# Designing a nanobody against the acyl carrier protein AcpXL

The target is the acyl carrier protein AcpXL from Alphaproteobacteria.

Target sequence: MSSIQDRVIRIIAEQAVLEPSDVTLDSTLEDLGIDSLGLVESIFAIEEAFDISVPFNANEPSESDFDISSVRTIVAGIERLIAEQS

Starting nanobody, numbered sequentially along the chain: EVQLVESGGGLVQPGGSLTLSCAASGSIISRNAHAWYRQAPGKKRELVAGISRSGNTYYMDSVKGRFTISRDNAKNSVYLQMNSLRAEDTAVYYCAARGRLDWDDDEVKEYWGQGTLVTVSS

Computed backbone of the complex, before any changes:
């Protein structure tokens, strides 16, 4: 997979204090033990890594224009945002 | 032991202002992400505002433009300036921190204060 996917997995693994190999595309942030502040930190790290702005509501993620239901949807969302904001 | 102590809560009229303070032990403020959460009776706790280790800020939509989170490393404190207060802002406000206490510690920990009550009464 792309360097975008690999970088996202590494960011998420760091926040969860896991090895990148412990994070799969089907992992959820809840499965990985990432709380709301950890989510915000992850989003900021992603924004910095890819120079993008991510629209999200940490309290109502399902209302955000950014799907965080799994690592797979996060990667897809980041790829979309990079394409839109480049 | 890391301790977070909130202060500044109280009773205020709609449209009023309050400044919440969160004092922390050691250098935790400069090394960690910090946040203010709130919980109203019968409701789930929600993240109000956050400030990253690098100084980026997050605000929930209903408080954007009214609340400002800031950090003062010299005073080892995090603040929440609350302006244009509304009845819906009534809640217990908690200061939280997430990060590592020692540079060689491989565990990320969450730390919470005891909470400070903010009541906005019409």
């Amino acid at each position: 997979m792309s360097s975008i996917q690999d970088r996202v997995i590494r960011i998420i693994a760091e926040q969860a204090v896991l090895e990148p190999s412990d994070v799969t595309l089907d992992s959820t942030l809840e499965d990985l033990g990432i709380d709301s502040l950890g989510l915000v930190e992850s989003i900021f790290a992603i924004e910095e890594a890819f120079d993008i702005s991510v629209p999200f509501n940490a309290n109502e993620p399902s209302e955000s224009d950014f799907d965080i239901s799994s690592v797979r949807t996060i990667v897809a969302g980041i790829e979309r945002l990079i394409a839109e904001q480049s | 032991e890391v301790q977070l102590v909130e202060s500044g809560g109280g009773l205020v009229q709609p449209g009023g202002s309050l400044t919440l303070s969160c004092a922390a032990s050691g250098s935790i403020i400069s090394r960690n992400a910090h946040a203010w959460y709130r919980q109203a009776p019968g409701k789930k706790r929600e993240l109000v505002a956050g400030i990253s280790r690098s100084g980026n800020t997050y605000y929930m939509d209903s408080v954007k433009g009214r609340f400002t989170i800031s950090r003062d490393n010299a005073k080892n404190s995090v603040y929440l300036q609350m302006n244009s207060l509304r009845a819906e802002d009534t809640a217990v406000y908690y200061c939280a921190a997430r990060g590592r206490l020692d540079w060689d510690d491989d565990e990320v920990k969450e730390y919470w204060g005891q909470g400070t009550l903010v009541t906005v009464s019409s």

Every structure here is computed, and every change in binding is a prediction rather than a measurement.

## The CDR2 loop

N56V+Y58R is predicted to weaken binding relative to the starting design. In that design, binder Asn56 rests on target Phe44, while binder Tyr58 lies against target Val40, Phe44 and Ala58 and hydrogen-bonds to the Ala58 backbone. The variant cannot be placed reliably, so its contacts are unknown. A charged arginine may be a poor match for this largely nonpolar patch.

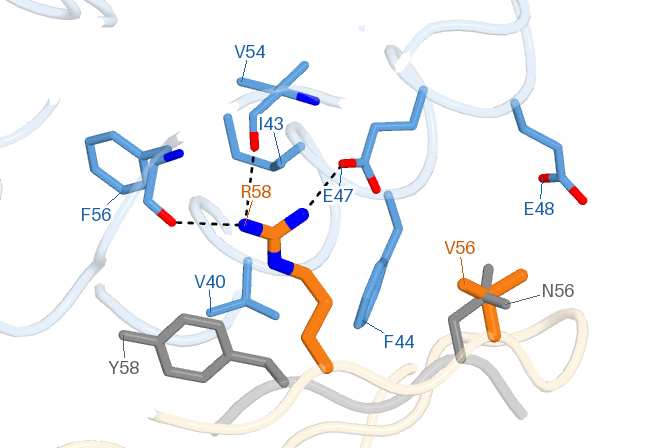
N56V+Y58R near target Val40, Phe44 and Glu47, with old side chains in gray, new ones in orange and target residues in blue. Dashes in these pictures mark polar contacts in a single prediction; the text counts only contacts that most of the models share.

With S52N+R53S+T57I+Y58Q, the modelled interaction gets much weaker. Binder Ser52 originally sits against target Phe44, whereas binder Arg53 and Thr57 only graze the target. No dependable binding mode emerges. Losing the ring of binder Tyr58 is a plausible cause, but the four substitutions cannot be separated.

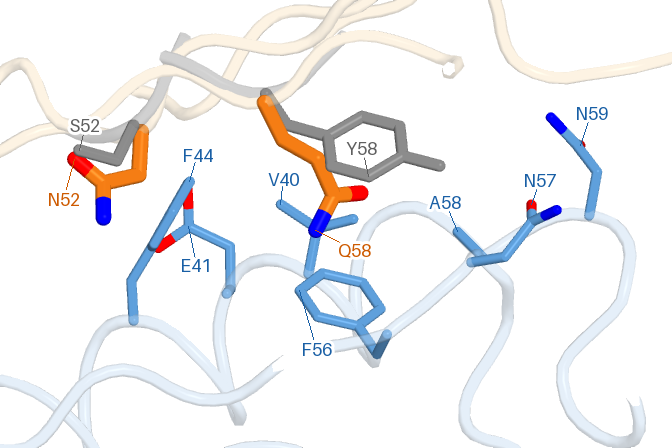
S52N+Y58Q laid onto the earlier pose, near target Val40, Glu41, Phe44 and Ala58.

I51P+N56M is predicted to destabilize the complex greatly. Binder Ile51 has no persistent target contact, Asn56 touches target Phe44, and the variant's placement is uncertain. Proline restricts the backbone and lacks an amide hydrogen, so it could distort the start of CDR2 without ever meeting the target.

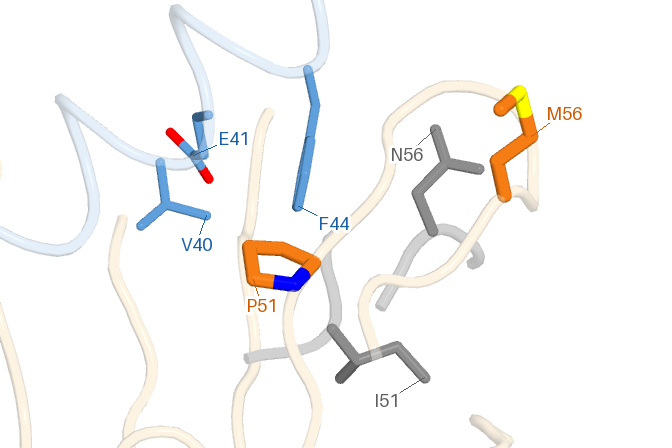
I51P+N56M beside target Val40, Glu41 and Phe44.

S52R+N56R+W103G+E110R is inferior by the score. Binder Arg52 keeps the contact with target Phe44, adding a salt bridge to Glu47 and hydrogen bonds to the Val54 and Phe56 backbones. Binder Arg56 leaves target Phe44, and binder position 103 still has no steady partner. Binder Arg110 exchanges a like-charge approach to target Asp35 for bonds to Gln15 and Glu41.

However, the binder shifts: its Ala33 loses target Leu37, and its Arg98 loses target Asp35 and Gly38. The new contacts apparently do not repay the ones displaced.

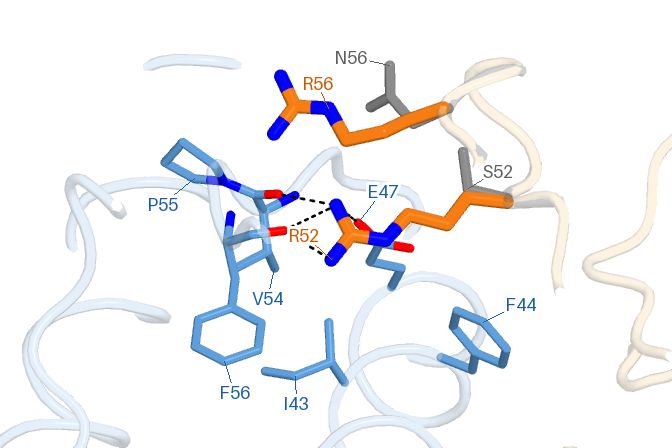
S52R+N56R near target Phe44, Glu47, Val54 and Phe56, with the old binder laid onto the new pose.

N56E+Y58F is predicted to weaken binding sharply, and it yields no trustworthy arrangement. Phenylalanine keeps the ring of binder Tyr58 but lacks the hydroxyl, the likely partner of the target Ala58 backbone. Glutamate brings a negative charge toward an acidic target. Either could be responsible.

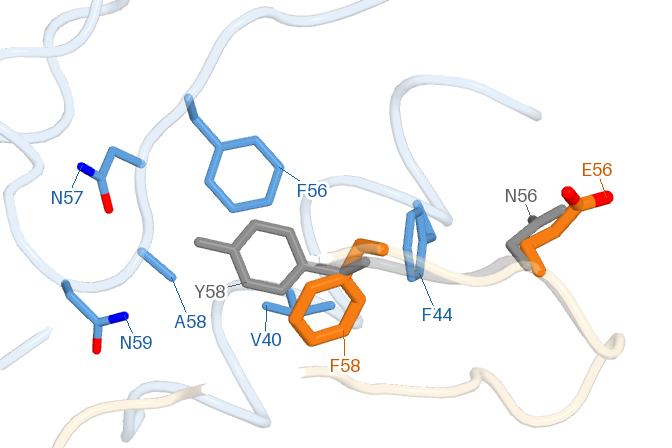
N56E+Y58F laid onto the earlier pose, near target Val40, Phe44 and Ala58.

For N56W+Y58H, the modelled interaction is far weaker. Both original residues touch target Phe44, and where their replacements sit is unresolved. Tryptophan is much bulkier than asparagine and histidine is smaller than tyrosine, so offering rings to an aromatic target residue seems insufficient.

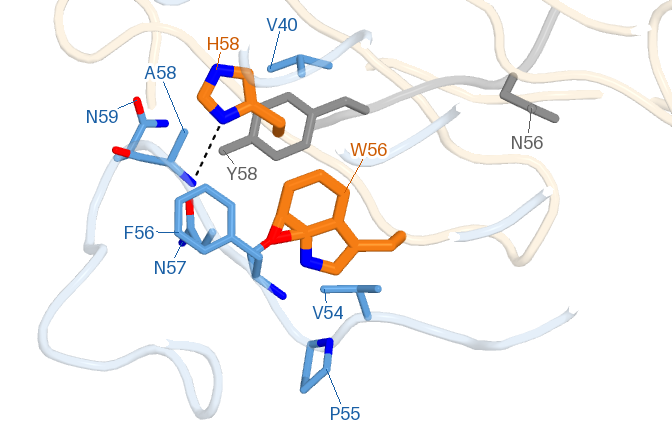
N56W+Y58H beside target Val40, Pro55, Phe56 and Ala58.

S52M+R53S leaves predicted binding essentially unchanged. Where binder Ser52 meets only target Phe44, methionine also reaches Leu37, Val40 and Glu41. Binder Ser53 turns a glancing contact with target Glu41 into a hydrogen bond. The added contacts bring no evident benefit, and the pair is not carried forward.

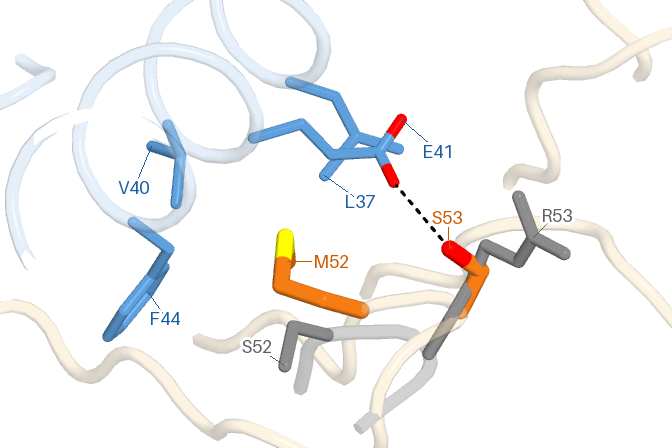
S52M+R53S beside target Leu37, Val40, Glu41 and Phe44.

S52N+Y58G is far inferior by the score. Glycine removes the whole side chain that covers target Val40, Phe44 and Ala58, while asparagine alters another contact with Phe44. The variant has no reliable placement, consistent with a need for binder Tyr58.

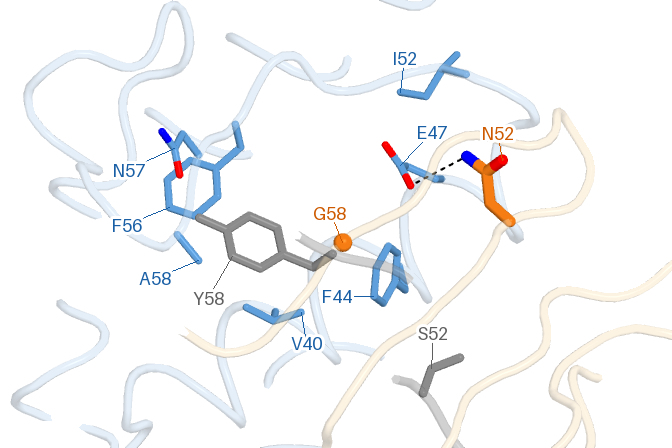
S52N+Y58G near target Val40, Phe44, Phe56 and Ala58.

## Binder Arg98 and the surrounding loops

H34F+R98S is predicted to destabilize the complex. Binder His34 only brushes target Leu37, but binder Arg98 forms a salt bridge with target Asp35, hydrogen-bonds to the side chain and backbone of Gln15, and lies against Leu37 and Gly38. The new contacts are uncertain, though serine has neither the reach nor the charge to reproduce this network.

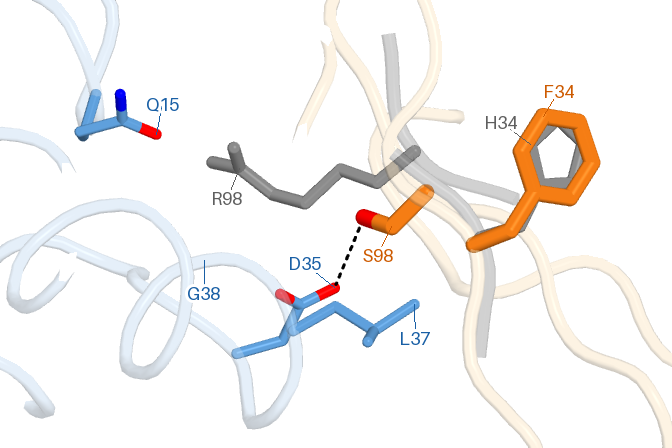
H34F+R98S beside target Gln15, Asp35, Leu37 and Gly38.

With A33R+R53Y+R98L+E110Y, predicted binding weakens greatly. Leucine cannot make the polar bonds of binder Arg98, and arginine may crowd the spot where binder Ala33 meets target Leu37 and Glu41. The tyrosines replace charged residues near target Glu41 and Asp35. Without a credible pose, the blame cannot be divided.

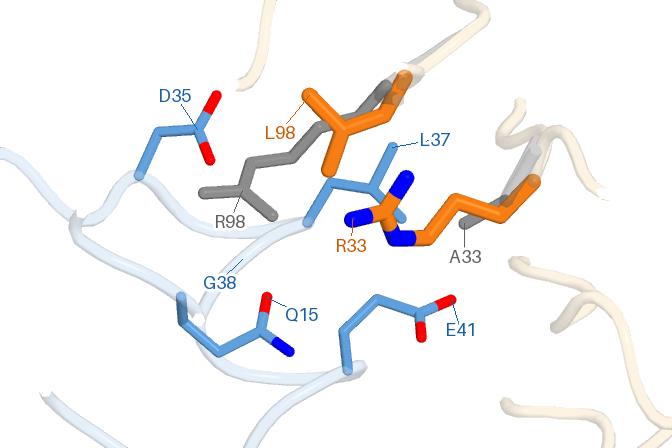
A33R+R98L laid onto the earlier pose, near target Gln15, Asp35, Leu37 and Glu41.

R98Y+D106L makes the modelled interaction weaker. Binder Asp106 has only a marginal contact with target Val17, so the likelier cause is at binder position 98, where neutral tyrosine cannot form the salt bridge to target Asp35. The variant's geometry remains unsettled.

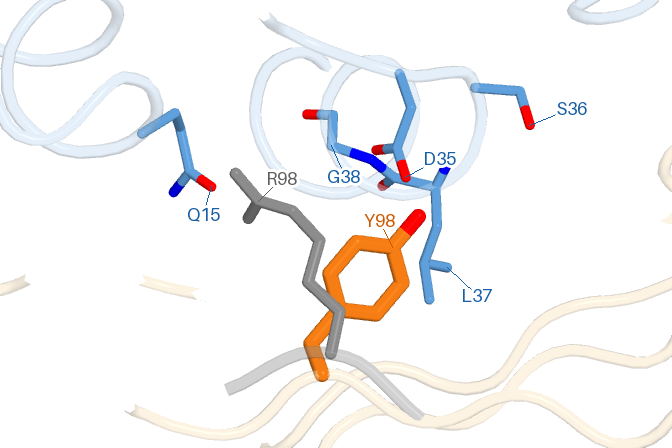
R98Y laid onto the earlier pose, near target Gln15, Asp35 and Leu37.

## Contacts across the three loops

T57A+Y58W is inferior by the score to the starting design, still the best design so far. Binder position 57 skims target Phe44 before and after. Binder Trp58 keeps the contacts with target Val40, Phe44 and Ala58 and adds Asn57, but its hydrogen bond moves from the backbone of Ala58 to that of Phe56. Binder Tyr37 also loses its hydrogen bond to target Ser36, suggesting that the larger ring fits at a cost elsewhere.

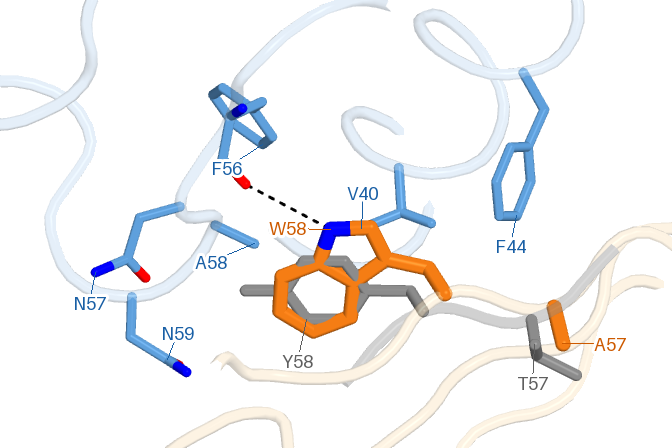
T57A+Y58W beside target Val40, Phe44, Phe56, Asn57 and Ala58.

N32R+N56R+D102Y+V108I is predicted to strengthen binding and becomes the best design so far. Binder Arg56 stays on target Phe44 and gains a salt bridge to Glu47, while binder Ile108 reaches target Gln15 as well as Val17. Binder positions 32 and 102 make no lasting contact, and Tyr58 comes off target Phe44.

The salt bridge is an attractive explanation, although no substitution is isolated. N56R does not form it in the earlier variant where binder Arg52 takes target Glu47, so its value probably depends on its neighbors.

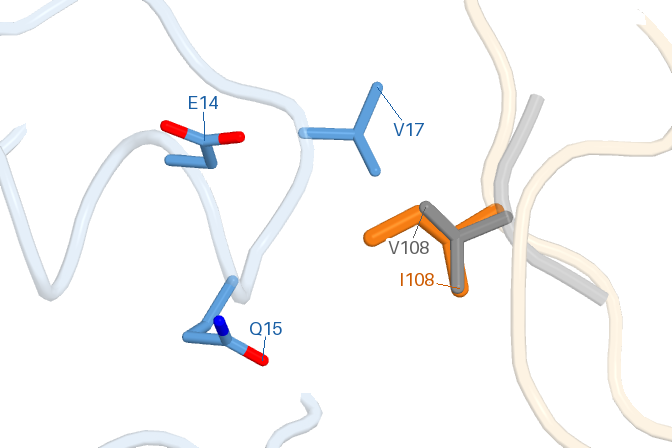
V108I beside target Glu14, Gln15 and Val17.

Added to this new background, A33F+E110A weakens the modelled interaction. Binder Phe33 extends beyond target Leu37 and Glu41 to Val40 and Phe44, and binder Ala110 removes the like charge near target Asp35. Other contacts rearrange: binder Arg32 gains a salt bridge to target Glu41, but binder Ala35, Leu47 and Tyr58 lose target Leu37, Ser36 and Phe56, respectively. The extra bulk may disturb a close fit.

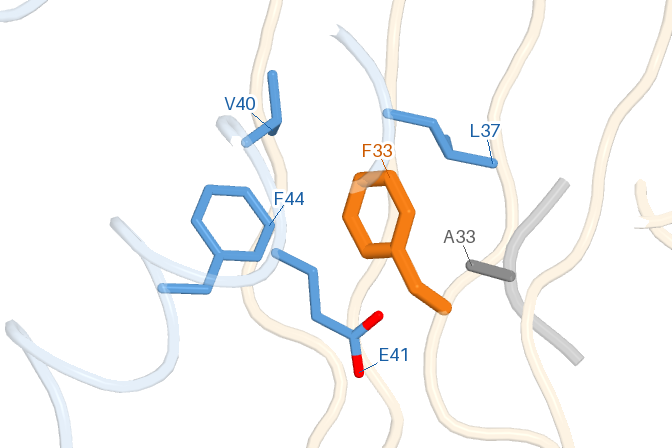
A33F beside target Leu37, Val40, Glu41 and Phe44.

R56Y+R98Y is predicted to destabilize the complex. The salt bridges to target Glu47 and Asp35 disappear, and the binder docks differently, with its Tyr56 on target Pro55, Phe56 and Asn57 and its Tyr98 on target Phe44. The two arginines may therefore help set the binder's orientation.

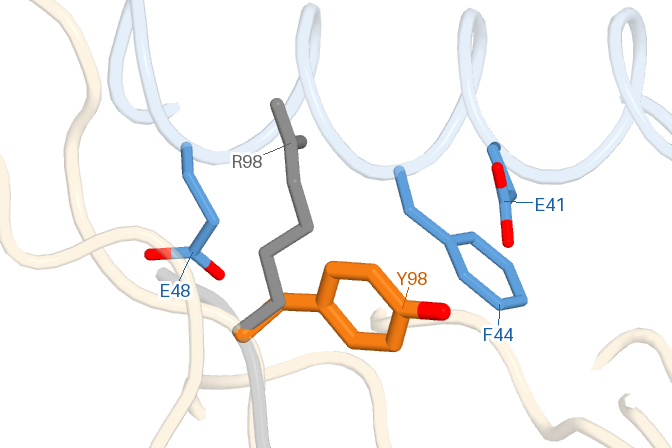
R98Y near target Glu41, Phe44 and Glu48, with the old binder laid onto the new pose.

With S52I+E107R, the modelled interaction gets stronger, and both substitutions are kept. Binder Ile52 adds target Glu41 to serine's contact with Phe44. Binder Tyr58 regains target Phe44, although binder Tyr37 loses its hydrogen bond to target Ser36. Binder position 107 only grazes target Val17 either way.

Better nonpolar packing may contribute, but the variant with binder Met52 also adds contacts and gains nothing. Isoleucine's shape, the changed background or the charge reversal near an acidic target could make the difference.

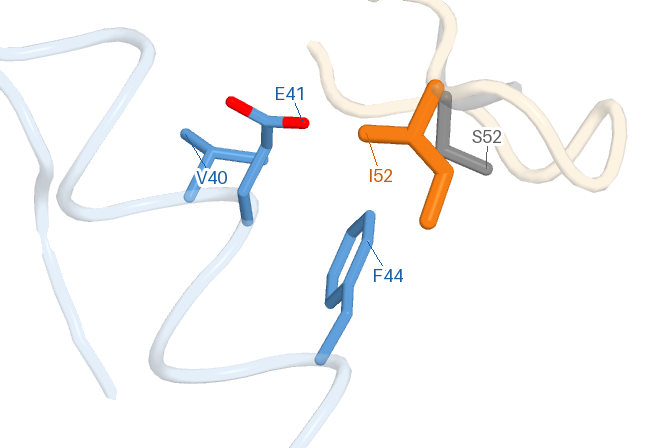
S52I beside target Val40, Glu41 and Phe44.

A33I+A35F+D106I+E110H is predicted to weaken binding severely. Binder Ile33 keeps target Glu41 but loses Leu37, which binder Phe35 touches along with target Val40. Binder Ile106 and His110 find no steady partner. Binder Leu47, Ile52 and Tyr58 lose target Ser36, Glu41 and Phe56, respectively. Despite some gains elsewhere, enlarging both alanines seems to spoil the fit around target Leu37.

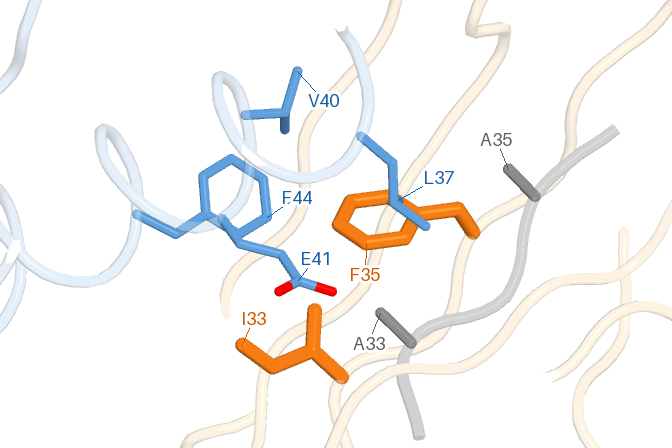
A33I+A35F beside target Leu37, Val40, Glu41 and Phe44.

## Loop positions at the rim

W103G+D106P is predicted to stabilize the complex and becomes the best design so far. Binder position 103 has no steady contact before or after, Pro106 gives up a faint contact with target Val17, and binder Ile108 loses that residue too. The contacts do not explain the gain. Glycine and proline might favor a useful CDR3 conformation, but that is conjecture.

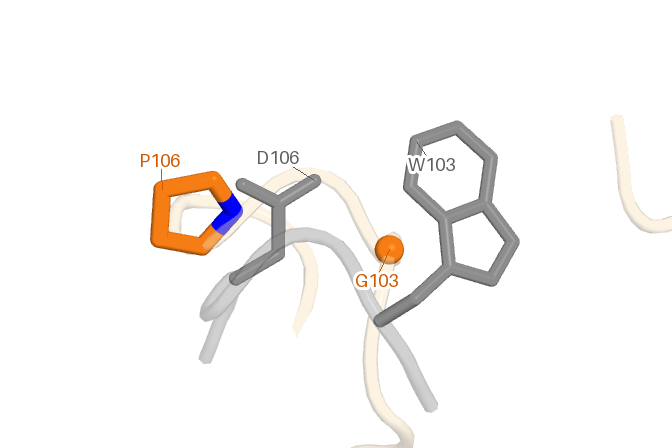
W103G+D106P, with no target residue close enough to be drawn.

R31I+L101V is inferior by the score. Neither position holds a lasting target contact in either design. Binder Arg32 gains bonds to target Gln15 and Glu41, and binder Ile108 returns to target Val17, but binder Arg98 loses a hydrogen bond to target Gln15. The effect appears indirect, and its cause is unclear.

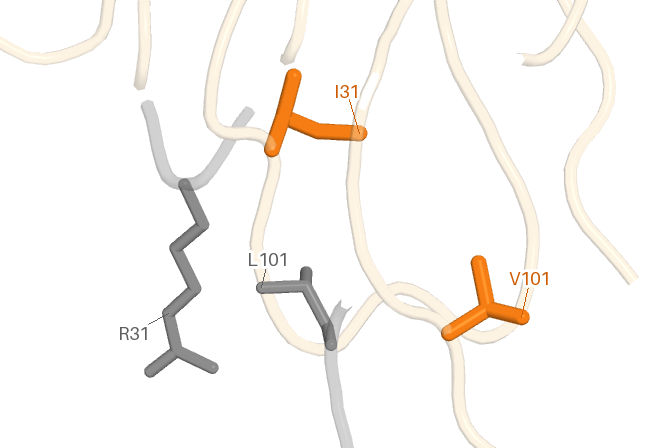
R31I+L101V, with the old binder laid onto the new pose and no target residue close enough to be drawn.

## The interface as a whole

The best design overall carries N32R+S52I+N56R+D102Y+W103G+D106P+E107R+V108I. It is far superior to the start by the score, and its interface is predicted with confidence.

Final sequence: EVQLVESGGGLVQPGGSLTLSCAASGSIISRRAHAWYRQAPGKKRELVAGIIRSGRTYYMDSVKGRFTISRDNAKNSVYLQMNSLRAEDTAVYYCAARGRLYGDDPRIKEYWGQGTLVTVSS

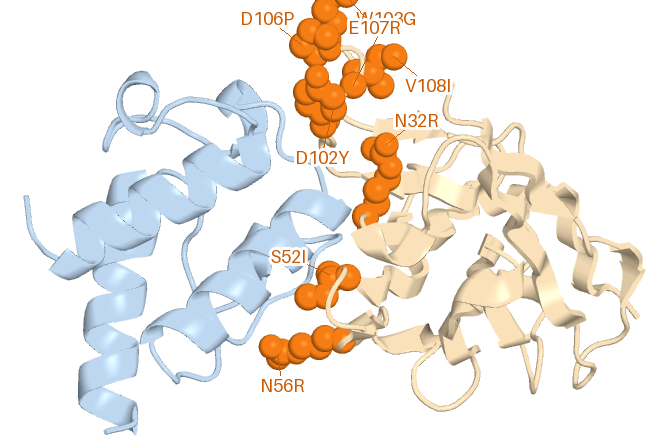
The whole final complex, with the target in pale blue, the binder in pale orange and side chains that differ from the start as orange spheres.

The predictions favor long, positive side chains that reach the target's carboxylates. Binder Arg98 pairs with target Asp35 and Glu41 and hydrogen-bonds to Gln15, while binder Arg56 pairs with target Glu47. Around target Phe44, they favor a nonpolar isoleucine at binder position 52 and a tyrosine at 58, which combines ring packing with a hydrogen bond to the target Ala58 backbone. Against target Leu37, they favor small residues at binder positions 33 and 35. The binder framework adds hydrogen bonds from Tyr37 to the target Leu37 backbone and from its own Leu47 backbone to target Asn59.

The predictions disfavor every variant that replaces binder Tyr58 or Arg98 or enlarges Ala33 or Ala35, as well as the one with proline at 51, although none of these substitutions is tested alone. Variants that replace binder Glu110 also fare worse, despite its like charge near target Asp35. Overall, the computed results favor additions that preserve the binding orientation over new contacts that push the central ones aside.